# A nanobody against TusB: review of the interface

The surface under review lay on TusB, a sulfurtransferase complex subunit from a Xanthomonadales bacterium. It comprised a stretch of β-strand and the loops and helices beside it, mixing hydrophobic side chains with amides and acids. The binder was a 125-residue nanobody.

Target sequence: MDSNLHLVLGSADSFDACRQFVRQGDAVLLADAGVMALAGDLTGFSSEVPLLALHADVAARGLLQRAQTLPVQLVDDAQWAELVTAHTHTLSWK

Starting binder: QVQLVESGGGVVQPGRSLRLSCAASGSNFRRLSMGWYRQAPGKQRELVASISWTGVFKNYADSVKGRFTISRDNSKNTMYLQMNSLKPEDTAVYYCYANNKLNQFDDDDDVEDYWGQGTQVTVSS

Computed backbone of the complex, before any changes:
């Protein structure tokens, strides 16, 4: 079965657009300005879909403490590469 | 507060398969990082496989790569180890393990570990 890694780069608005297309088996990775989704409202996002964020980008925007309260896994660049290889497709959201 | 119960162990011939299950009860299964350890007689306990709480990151001991598969089912609060092409050297007590560490950047001081009682796997002719 095809699985998508959704790479959210652009903003919290990009995450809102992305979440409408997420399916079981997919994962969402927040990076760059997309980590600003963590400052917004994550209510209603599926607990069955992994939500991940690049640690460096979260730290650069002062969101580490907030991320600790959220169901998000912080990852490094090596883990990002593993995510790409673990999914059939990578879809970018800017 | 987390209890782990293993099942699925047994005696099998070389080349056969077994599937181990670890049912977790207590608190939030979705926030547990989990794994399987094994201990053969006269040897130290060793990591066999691990899976992150999100399920997306998995690791295997070199001796089991390509033969064993770790997985988890959040709807059943259960982790699995599919063991294919079993060898006599896989004979051991297999332990379910879990902790509450959510990512590699967290401070280890607050990490809590949980262990099951173990299930015996014996591979012999």
């Amino acid at each position: 079965m095809d699985s998508n890694l959704h790479l959210v780069l652009g903003s919290a608005d990009s995450f809102d657009a992305c979440r409408q297309f997420v399916r079981q088996g997919d994962a969402v990775l927040l990076a760059d300005a997309g980590v600003m989704a963590l400052a917004g409202d994550l209510t209603g996002f599926s607990s069955e879909v992994p939500l991940l964020a690049l640690h460096a980008d979260v730290a650069a925007r002062g969101l580490l403490q907030r991320a600790q309260t959220l169901p998000v896994q912080l990852v490094d660049d090596a883990q990002w590469a593993e995510l790409v290889t673990a999914h059939t497709h990578t879809l970018s959201w800017k | 507060q987390v209890q782990l119960v293993e099942s699925g162990g047994g005696v099998v011939q070389p080349g056969r398969s077994l599937r181990l299950s670890c049912a977790a009860s207590g608190s939030n299964f979705r926030r547990l990082s989990m794994g399987w350890y094994r201990q053969a007689p006269g040897k130290q306990r060793e990591l066999v496989a691990s899976i992150s709480w999100t399920g997306v990151f998995k690791n295997y001991a070199d001796s089991v790569k390509g033969r064993f598969t770790i997985s988890r089912d959040n709807s059943k609060n259960t982790m699995y180890l599919q063991m294919n092409s079993l060898k006599p050297e896989d004979t051991a007590v297999y332990y379910c393990y879990a902790n509450n560490k959510l990512n590699q950047f967290d401070d280890d001081d607050d990490v809590e570990d949980y262990w099951g009682q173990g299930t015996q796997v014996t591979v012999s002719s």

Numbering runs sequentially along each chain and follows no antibody scheme. All structures and effects on binding were computed, and none was measured.

At the start, the binder's CDR2 covered the target's Pro71–Gln73 stretch and a patch around Pro50, Leu52, Val75 and Leu83. CDR3 lay against the target's His55, Leu74–Asp76 and Gln79, while Arg30 in CDR1 formed a salt bridge with the target's Glu48. Each step applied one or more binder replacements to the template, meaning the best design up to that point, and was judged against it.

## CDR2 and CDR3 along the target strand

Step 1, T54V/V56A/F57T, was predicted to leave the binder far less able to bind the target. In the template's CDR2, Thr54 had hydrogen-bonded to the target's Gln73, Val56 had rested on Pro50 and Leu83, and Phe57 had covered Leu52, Gln73, Val75, Gln79, Glu82 and Leu83. The variant could not be placed reliably. Losing a hydroxyl and much hydrophobic bulk probably cost it, though no single replacement could be blamed.

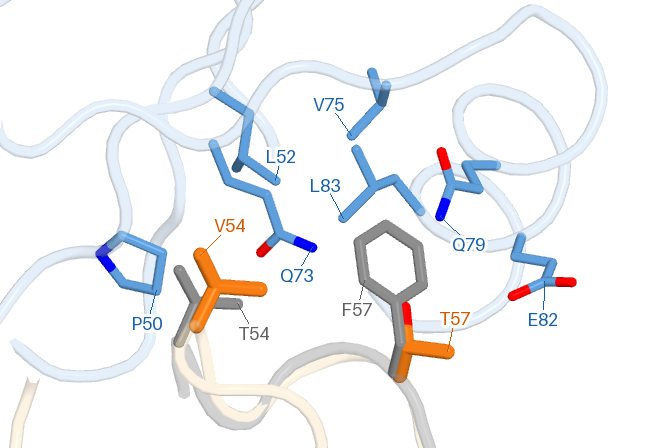
F57T and T54V overlaid on the earlier design's pose near the target's Leu52, Gln73 and Leu83, with old side chains gray, new ones orange and target residues blue. Here and below, any dashes link polar atoms that lie close in one sampled model; a bond that most other predictions lack is treated as absent in the text.

Step 2, N28T/L102R/F105Y, gave a stronger predicted hit and became the template. In CDR3, Leu102 had only grazed the target's Gln73, whereas Arg102 hydrogen-bonded to the backbone of Gln68, Leu70 and Val72. Arginine's long arm and spread of donors suit exposed backbone carbonyls. Tyr105 kept Phe105's contacts with the target's His55 and Leu74 but gave up Val75 and Asp76. Position 28 in CDR1 made no lasting contact either way. Arg102 looked the likeliest contributor, although this step did not isolate it.

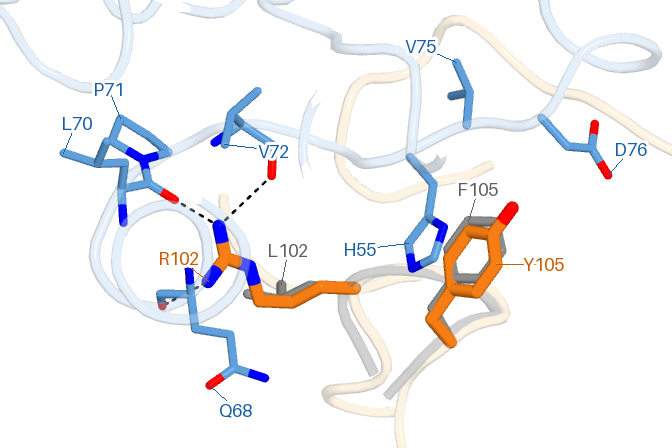
F105Y and L102R beside the target's His55, Gln68, Leu70 and Val72.

In step 3, Y105N, modelled recognition of the target was much poorer than in the template. The tyrosine ring had lain against the target's His55 and Leu74, and with asparagine no dependable binding mode emerged. A short polar amide presumably could not supply the ring's broad contact surface.

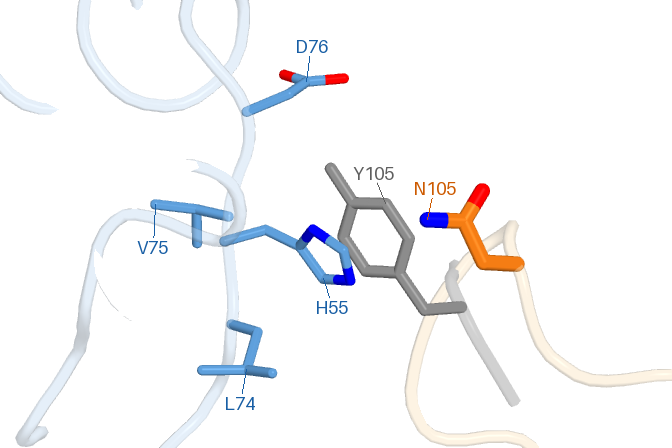
Y105N with the target's His55, Leu74, Val75 and Asp76.

Step 4, W53I/T54I/N103L, was expected to bind far worse. Trp53 in CDR2 had spanned the target's Pro71, Val72 and Gln73, Thr54 had hydrogen-bonded to Gln73, and Asn103 in CDR3 had leaned on Leu74. The variant's position was left uncertain. Together, these aliphatic side chains may have been a poor match for a partly polar strand.

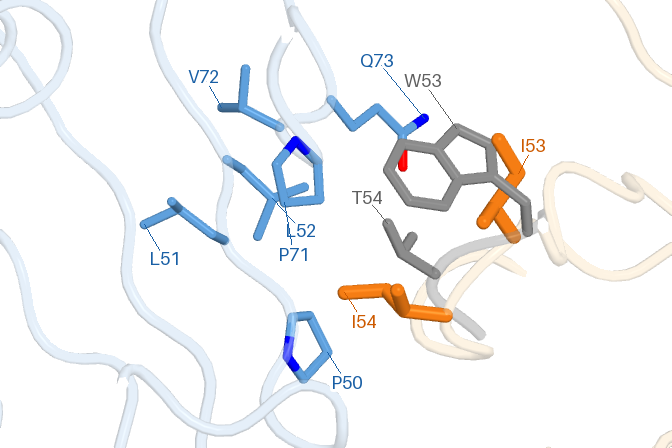
T54I and W53I overlaid on the earlier design's pose, near the target's Pro71, Val72 and Gln73.

## CDR3 between the Gln68–Val72 backbone and Asp76

The model suggested that step 5, R102L, left affinity far lower than before. The restored leucine merely brushed the target's Gln73, and the hydrogen bonds to the Gln68, Leu70 and Val72 backbone were gone. Because Thr28 and Tyr105 stayed in place, this reversal isolated Arg102 and supported it as a major source of the gain in step 2.

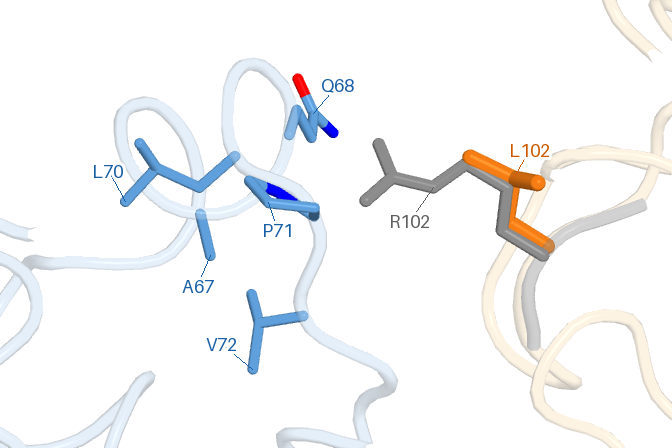
R102L beside the target's Gln68, Leu70 and Val72.

In step 6, Y105I, predicted recognition was poorer. Isoleucine kept the target's His55 and exchanged Leu74 for Val75 and Asp76, while the binder's Asp106 gained a hydrogen bond and close contact with His55. However, the binder's Arg30 lost its salt bridge to Glu48, and Gln104 lost its hydrogen bond to Asp76. Branched hydrophobic bulk seemed only a partial substitute for the ring.

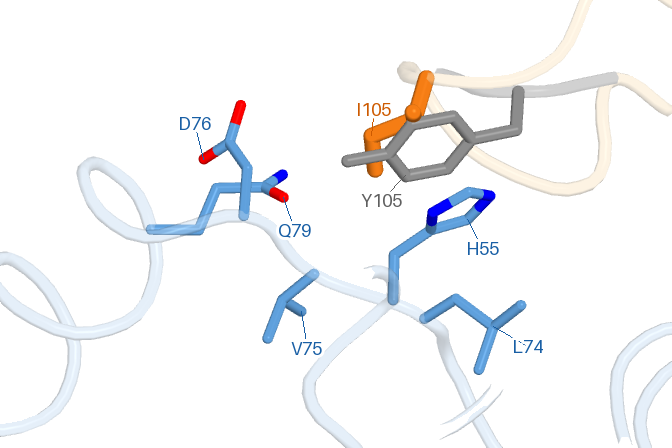
Y105I among the target's His55, Leu74, Val75 and Asp76.

Step 7, Q104H, was predicted to leave the binder much less able to engage the target. Gln104 in CDR3 had hydrogen-bonded to the target's Asp76 and Gln79, but histidine simply rested against Asp76. Although imidazole can donate and accept hydrogen bonds, it apparently lacked the reach or geometry of glutamine's flexible amide.

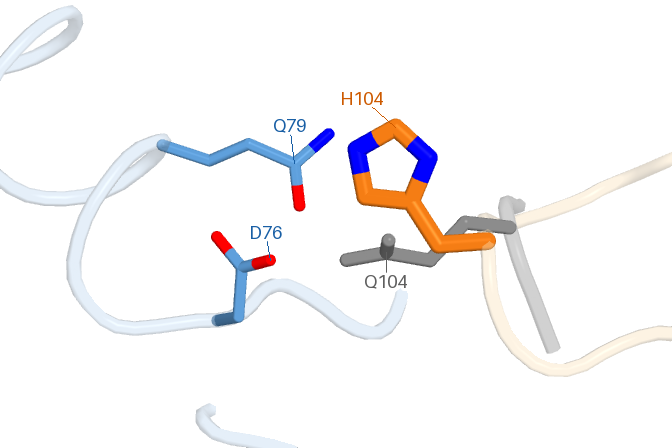
Q104H with the target's Asp76 and Gln79.

## The Glu48 edge and the CDR3 contacts

Step 8, R30F/R102I/Y105W, made a weaker computed hit than the template. Phe30 and Ile102 found no stable partners, forfeiting both the salt bridge to the target's Glu48 and the backbone bonds around Leu70. Trp105 extended beyond His55 and Leu74 to Val75 and Asp76. Elsewhere, the binder's Arg31 bonded to the Leu70 backbone and Asn103 left Leu74. The new contacts may have cushioned the loss of the arginines, but tryptophan's own effect remained unknown.

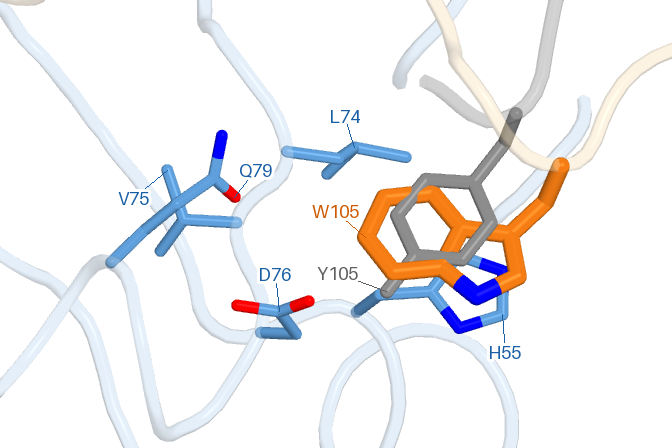
Y105W against the target's His55, Leu74, Val75 and Asp76.

In step 9, R30Y/T54V/Q104I, modelled recognition fell far below the template's. Tyr30 lost the target's Glu48 and gained nothing lasting. Val54 touched Pro50 and Gln73 without threonine's hydrogen bond, and Ile104 lay against Asp76 and Gln79 without bonding to either. Nonpolar contact apparently did not repay the combined loss of polar pairing.

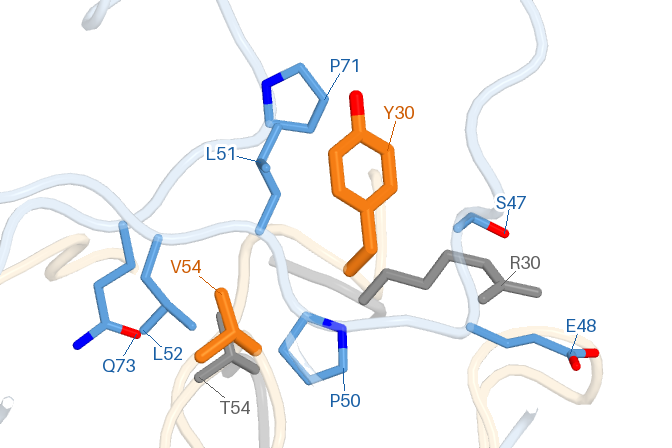
T54V and R30Y near the target's Glu48, Pro50 and Gln73.

Step 10, R102M, was expected to bind worse. Methionine is long and flexible but has no side-chain donors, and it only skimmed the target's Leu70 and Gln73 where arginine had bonded to the backbone. The binder's Arg30 also traded its Glu48 salt bridge for a hydrogen bond to the Ser47 backbone. Length alone seemed insufficient at 102, though the contacts did not clearly explain why methionine cost less than leucine.

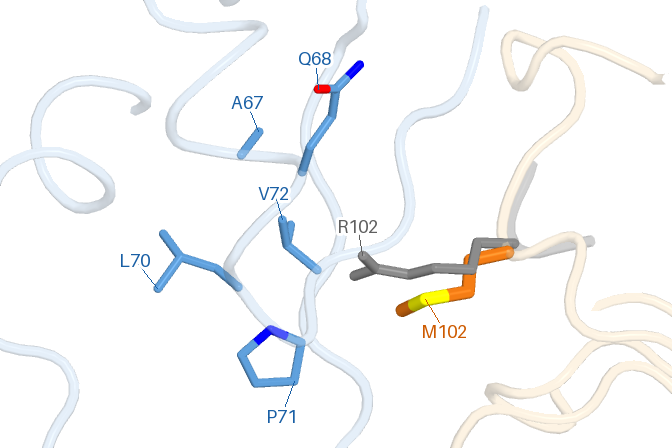
R102M beside the target's Gln68, Leu70 and Val72.

## The Pro71–Gln73 stretch and the His55 side

According to the model, step 11, W53Y, left affinity far lower. Trp53 had covered the target's Pro71, Val72 and Gln73, and the tyrosine variant had no trustworthy placement. Aromatic character alone was evidently not enough, and the larger indole may have been needed to span this stretch.

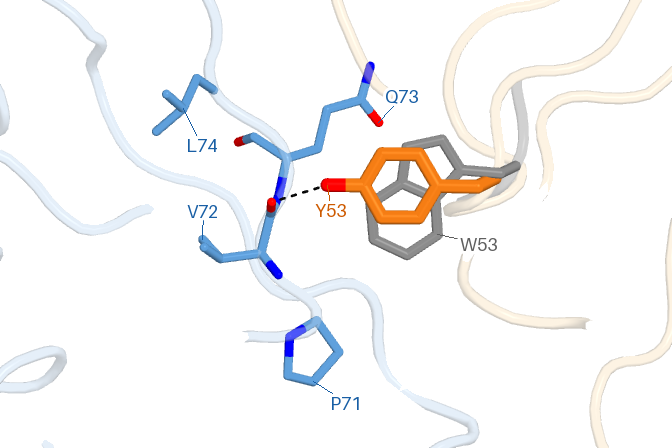
W53Y with the target's Pro71, Val72 and Gln73.

In step 12, Y105P, computed recognition was much poorer. Proline removed the ring that had met the target's His55 and Leu74, and no reliable complex was obtained. It also restricts the backbone and lacks an amide hydrogen, so a distorted CDR3 could have added to the loss.

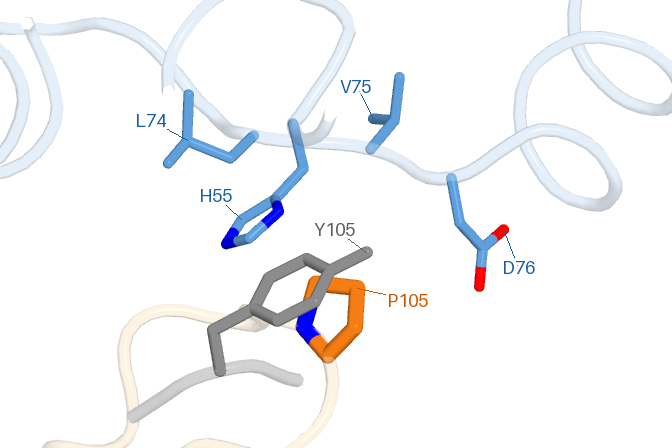
Y105P near the target's His55 and Leu74.

## The Pro50–Leu83 patch and the Asp76–Gln79 pair

Step 13, V56F/R102L/Q104E, was predicted to leave the binder far less capable of binding. Phe56 retained valine's contacts with the target's Pro50 and Leu83 and added Ala27, Leu52 and His87. Leu102, however, only grazed Leu70, Pro71 and Gln73, and Glu104 held no steady partner, perhaps repelled by Asp76. The binder's Asn103 gained a bond to the Leu74 backbone, while Arg30 moved from Glu48 to Ser47. R102L had been very costly alone, so this step could not settle the value of Phe56.

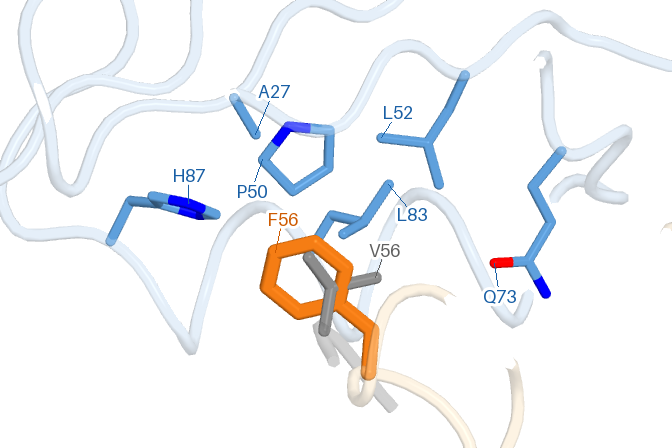
V56F among the target's Ala27, Pro50, Leu52, Leu83 and His87.

Step 14, Q104G, gave a much weaker predicted hit. Glycine removed the amide that had bonded to the target's Asp76 and Gln79, and the binder could no longer be positioned with confidence. Added loop flexibility may have mattered, but the histidine result pointed to the missing amide as a shared cause.

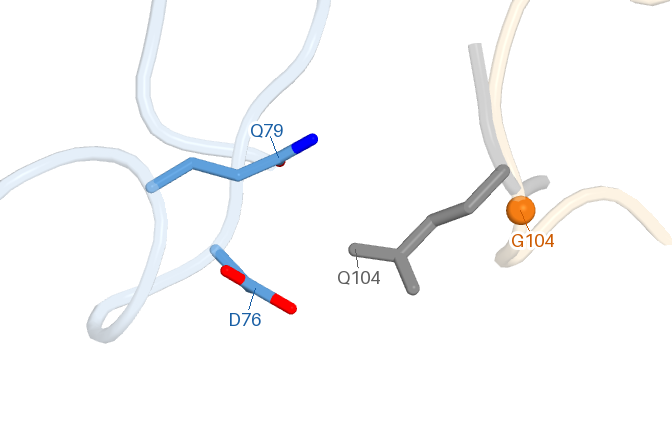
Q104G beside the target's Asp76 and Gln79.

In step 15, R30I/V56P/Q104D, expected recognition was far below that of the template. Ile30 lost the salt bridge to the target's Glu48, while Pro56 preserved the contacts with Pro50 and Leu83. Asp104 made only slight contact with Gln79. A shorter, negatively charged side chain was plausibly ill suited to Asp76, although the other replacements may have shared the blame.

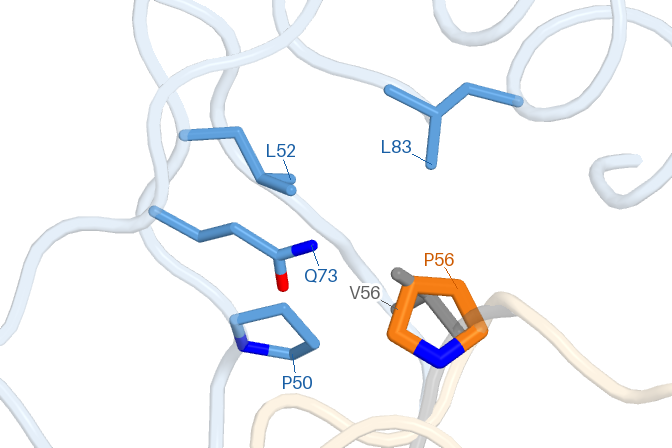
V56P near the target's Pro50, Leu52 and Leu83.

## Polar partners from Glu48 to Gln73

Step 16, R102K, was predicted to bind worse. Lysine kept the positive charge and the hydrogen bonds to the target's Gln68 and Leu70 backbone, but missed Val72. Its compact ammonium group probably could not bridge the site as arginine's broad guanidinium did.

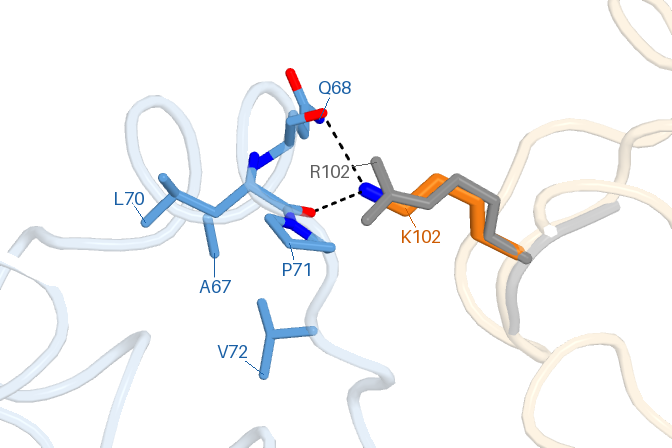
R102K with the target's Gln68, Leu70 and Val72.

The model indicated that step 17, R30K/T54I/N103L, left affinity far lower. The original residues had met the target's Glu48, Gln73 and Leu74 respectively, and the variant had no credible placement. Lysine could in principle still pair with Glu48. The T54I/N103L pair, shared with step 4, was therefore a reasonable suspect, but it was never tested by itself.

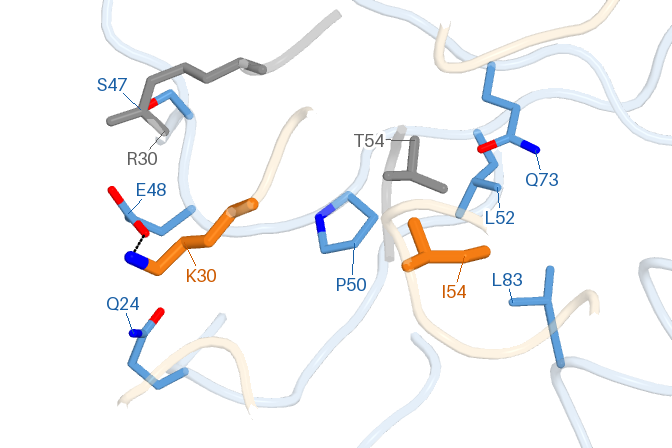
T54I and R30K near the target's Glu48, Pro50 and Gln73.

## CDR2 over Leu52 and Gln73

In step 18, F57P, predicted recognition was much poorer. Phe57 had stretched from the target's Leu52, Gln73 and Val75 to the helix bearing Gln79, Glu82 and Leu83. With proline, the binding mode was unresolved. As with threonine in step 1, a small residue probably left this patch uncovered, and proline may also have strained CDR2.

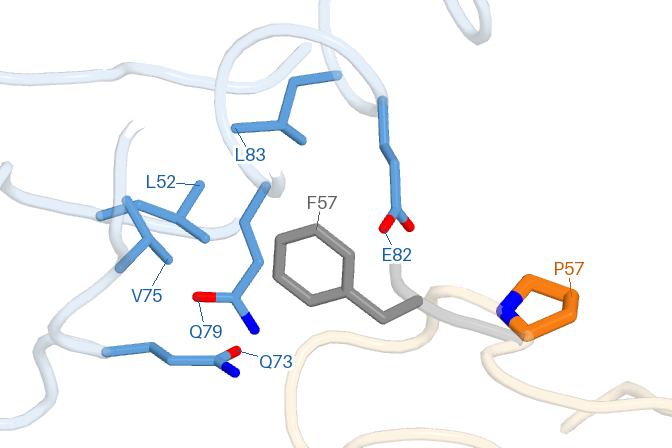
F57P overlaid on the earlier design's pose, with the target's Leu52, Val75, Gln79 and Leu83.

Step 19, S52D, was predicted to leave the binder better able to bind, and it was carried forward. Ser52 in CDR2 had scarcely reached the target's Gln73, whereas Asp52 hydrogen-bonded to it, a carboxylate being a good acceptor for a glutamine amide. The binder's Asn103 and the backbone of Arg102 also gained hydrogen bonds to Gln73. In exchange, Thr54 lost its bond to Gln73, Phe57 lost contact with it, and Asn103 left Leu74. The gain seemed to come from a reorganized network in which both CDR2 and CDR3 held this glutamine.

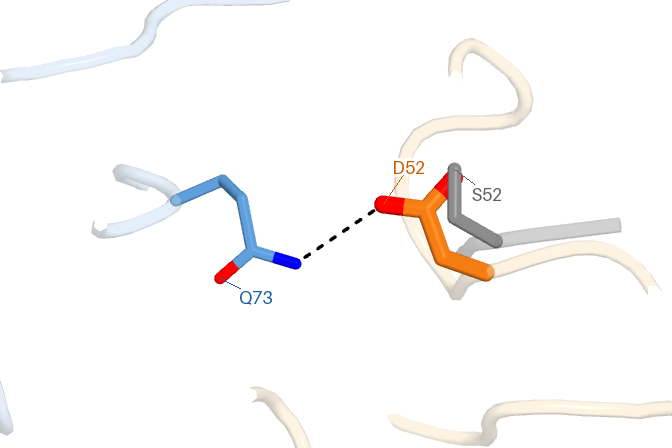
S52D beside the target's Gln73.

## What the predictions favor on this surface

The best design overall carried N28T/S52D/L102R/F105Y. It was predicted to bind far better than the starting nanobody, and its interface was modelled with confidence.

Final binder: QVQLVESGGGVVQPGRSLRLSCAASGSTFRRLSMGWYRQAPGKQRELVASIDWTGVFKNYADSVKGRFTISRDNSKNTMYLQMNSLKPEDTAVYYCYANNKRNQYDDDDDVEDYWGQGTQVTVSS

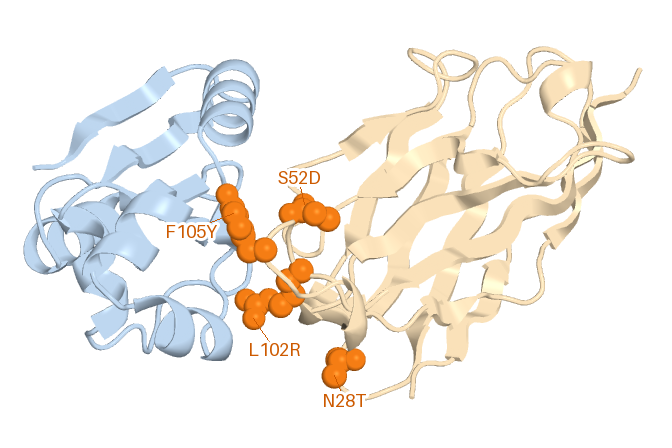
The whole final complex, with the target pale blue, the binder pale orange and side chains that differ from the start shown as orange spheres.

The predictions favored precisely placed polar groups along the target strand and its flanks. Binder position 102 did best with arginine, reaching the Gln68, Leu70 and Val72 backbone. Position 52 benefited from aspartate, joining Asn103 around the target's Gln73. Position 104 preferred glutamine, which still bonded to Asp76 in the final design.

Around these, the predictions favored broad rings: tryptophan at 53 over the target's Pro71–Gln73, phenylalanine at 57 over Leu52, Val75 and Leu83, and tyrosine at 105 against His55 and Leu74. Tyrosine's advantage over phenylalanine was never isolated. Arg30, Thr54, Val56 and Asn103 were changed only in combinations, so the case for keeping them was less certain.

The replacements to avoid, on these predictions, were aliphatic residues or lysine at 102, histidine, glycine and probably acids at 104, a smaller ring at 53, proline at 57, and asparagine, proline or isoleucine at 105. No variant that gave up the hydrogen bonds at 102 or 104 for added hydrophobic contact was predicted to bind better.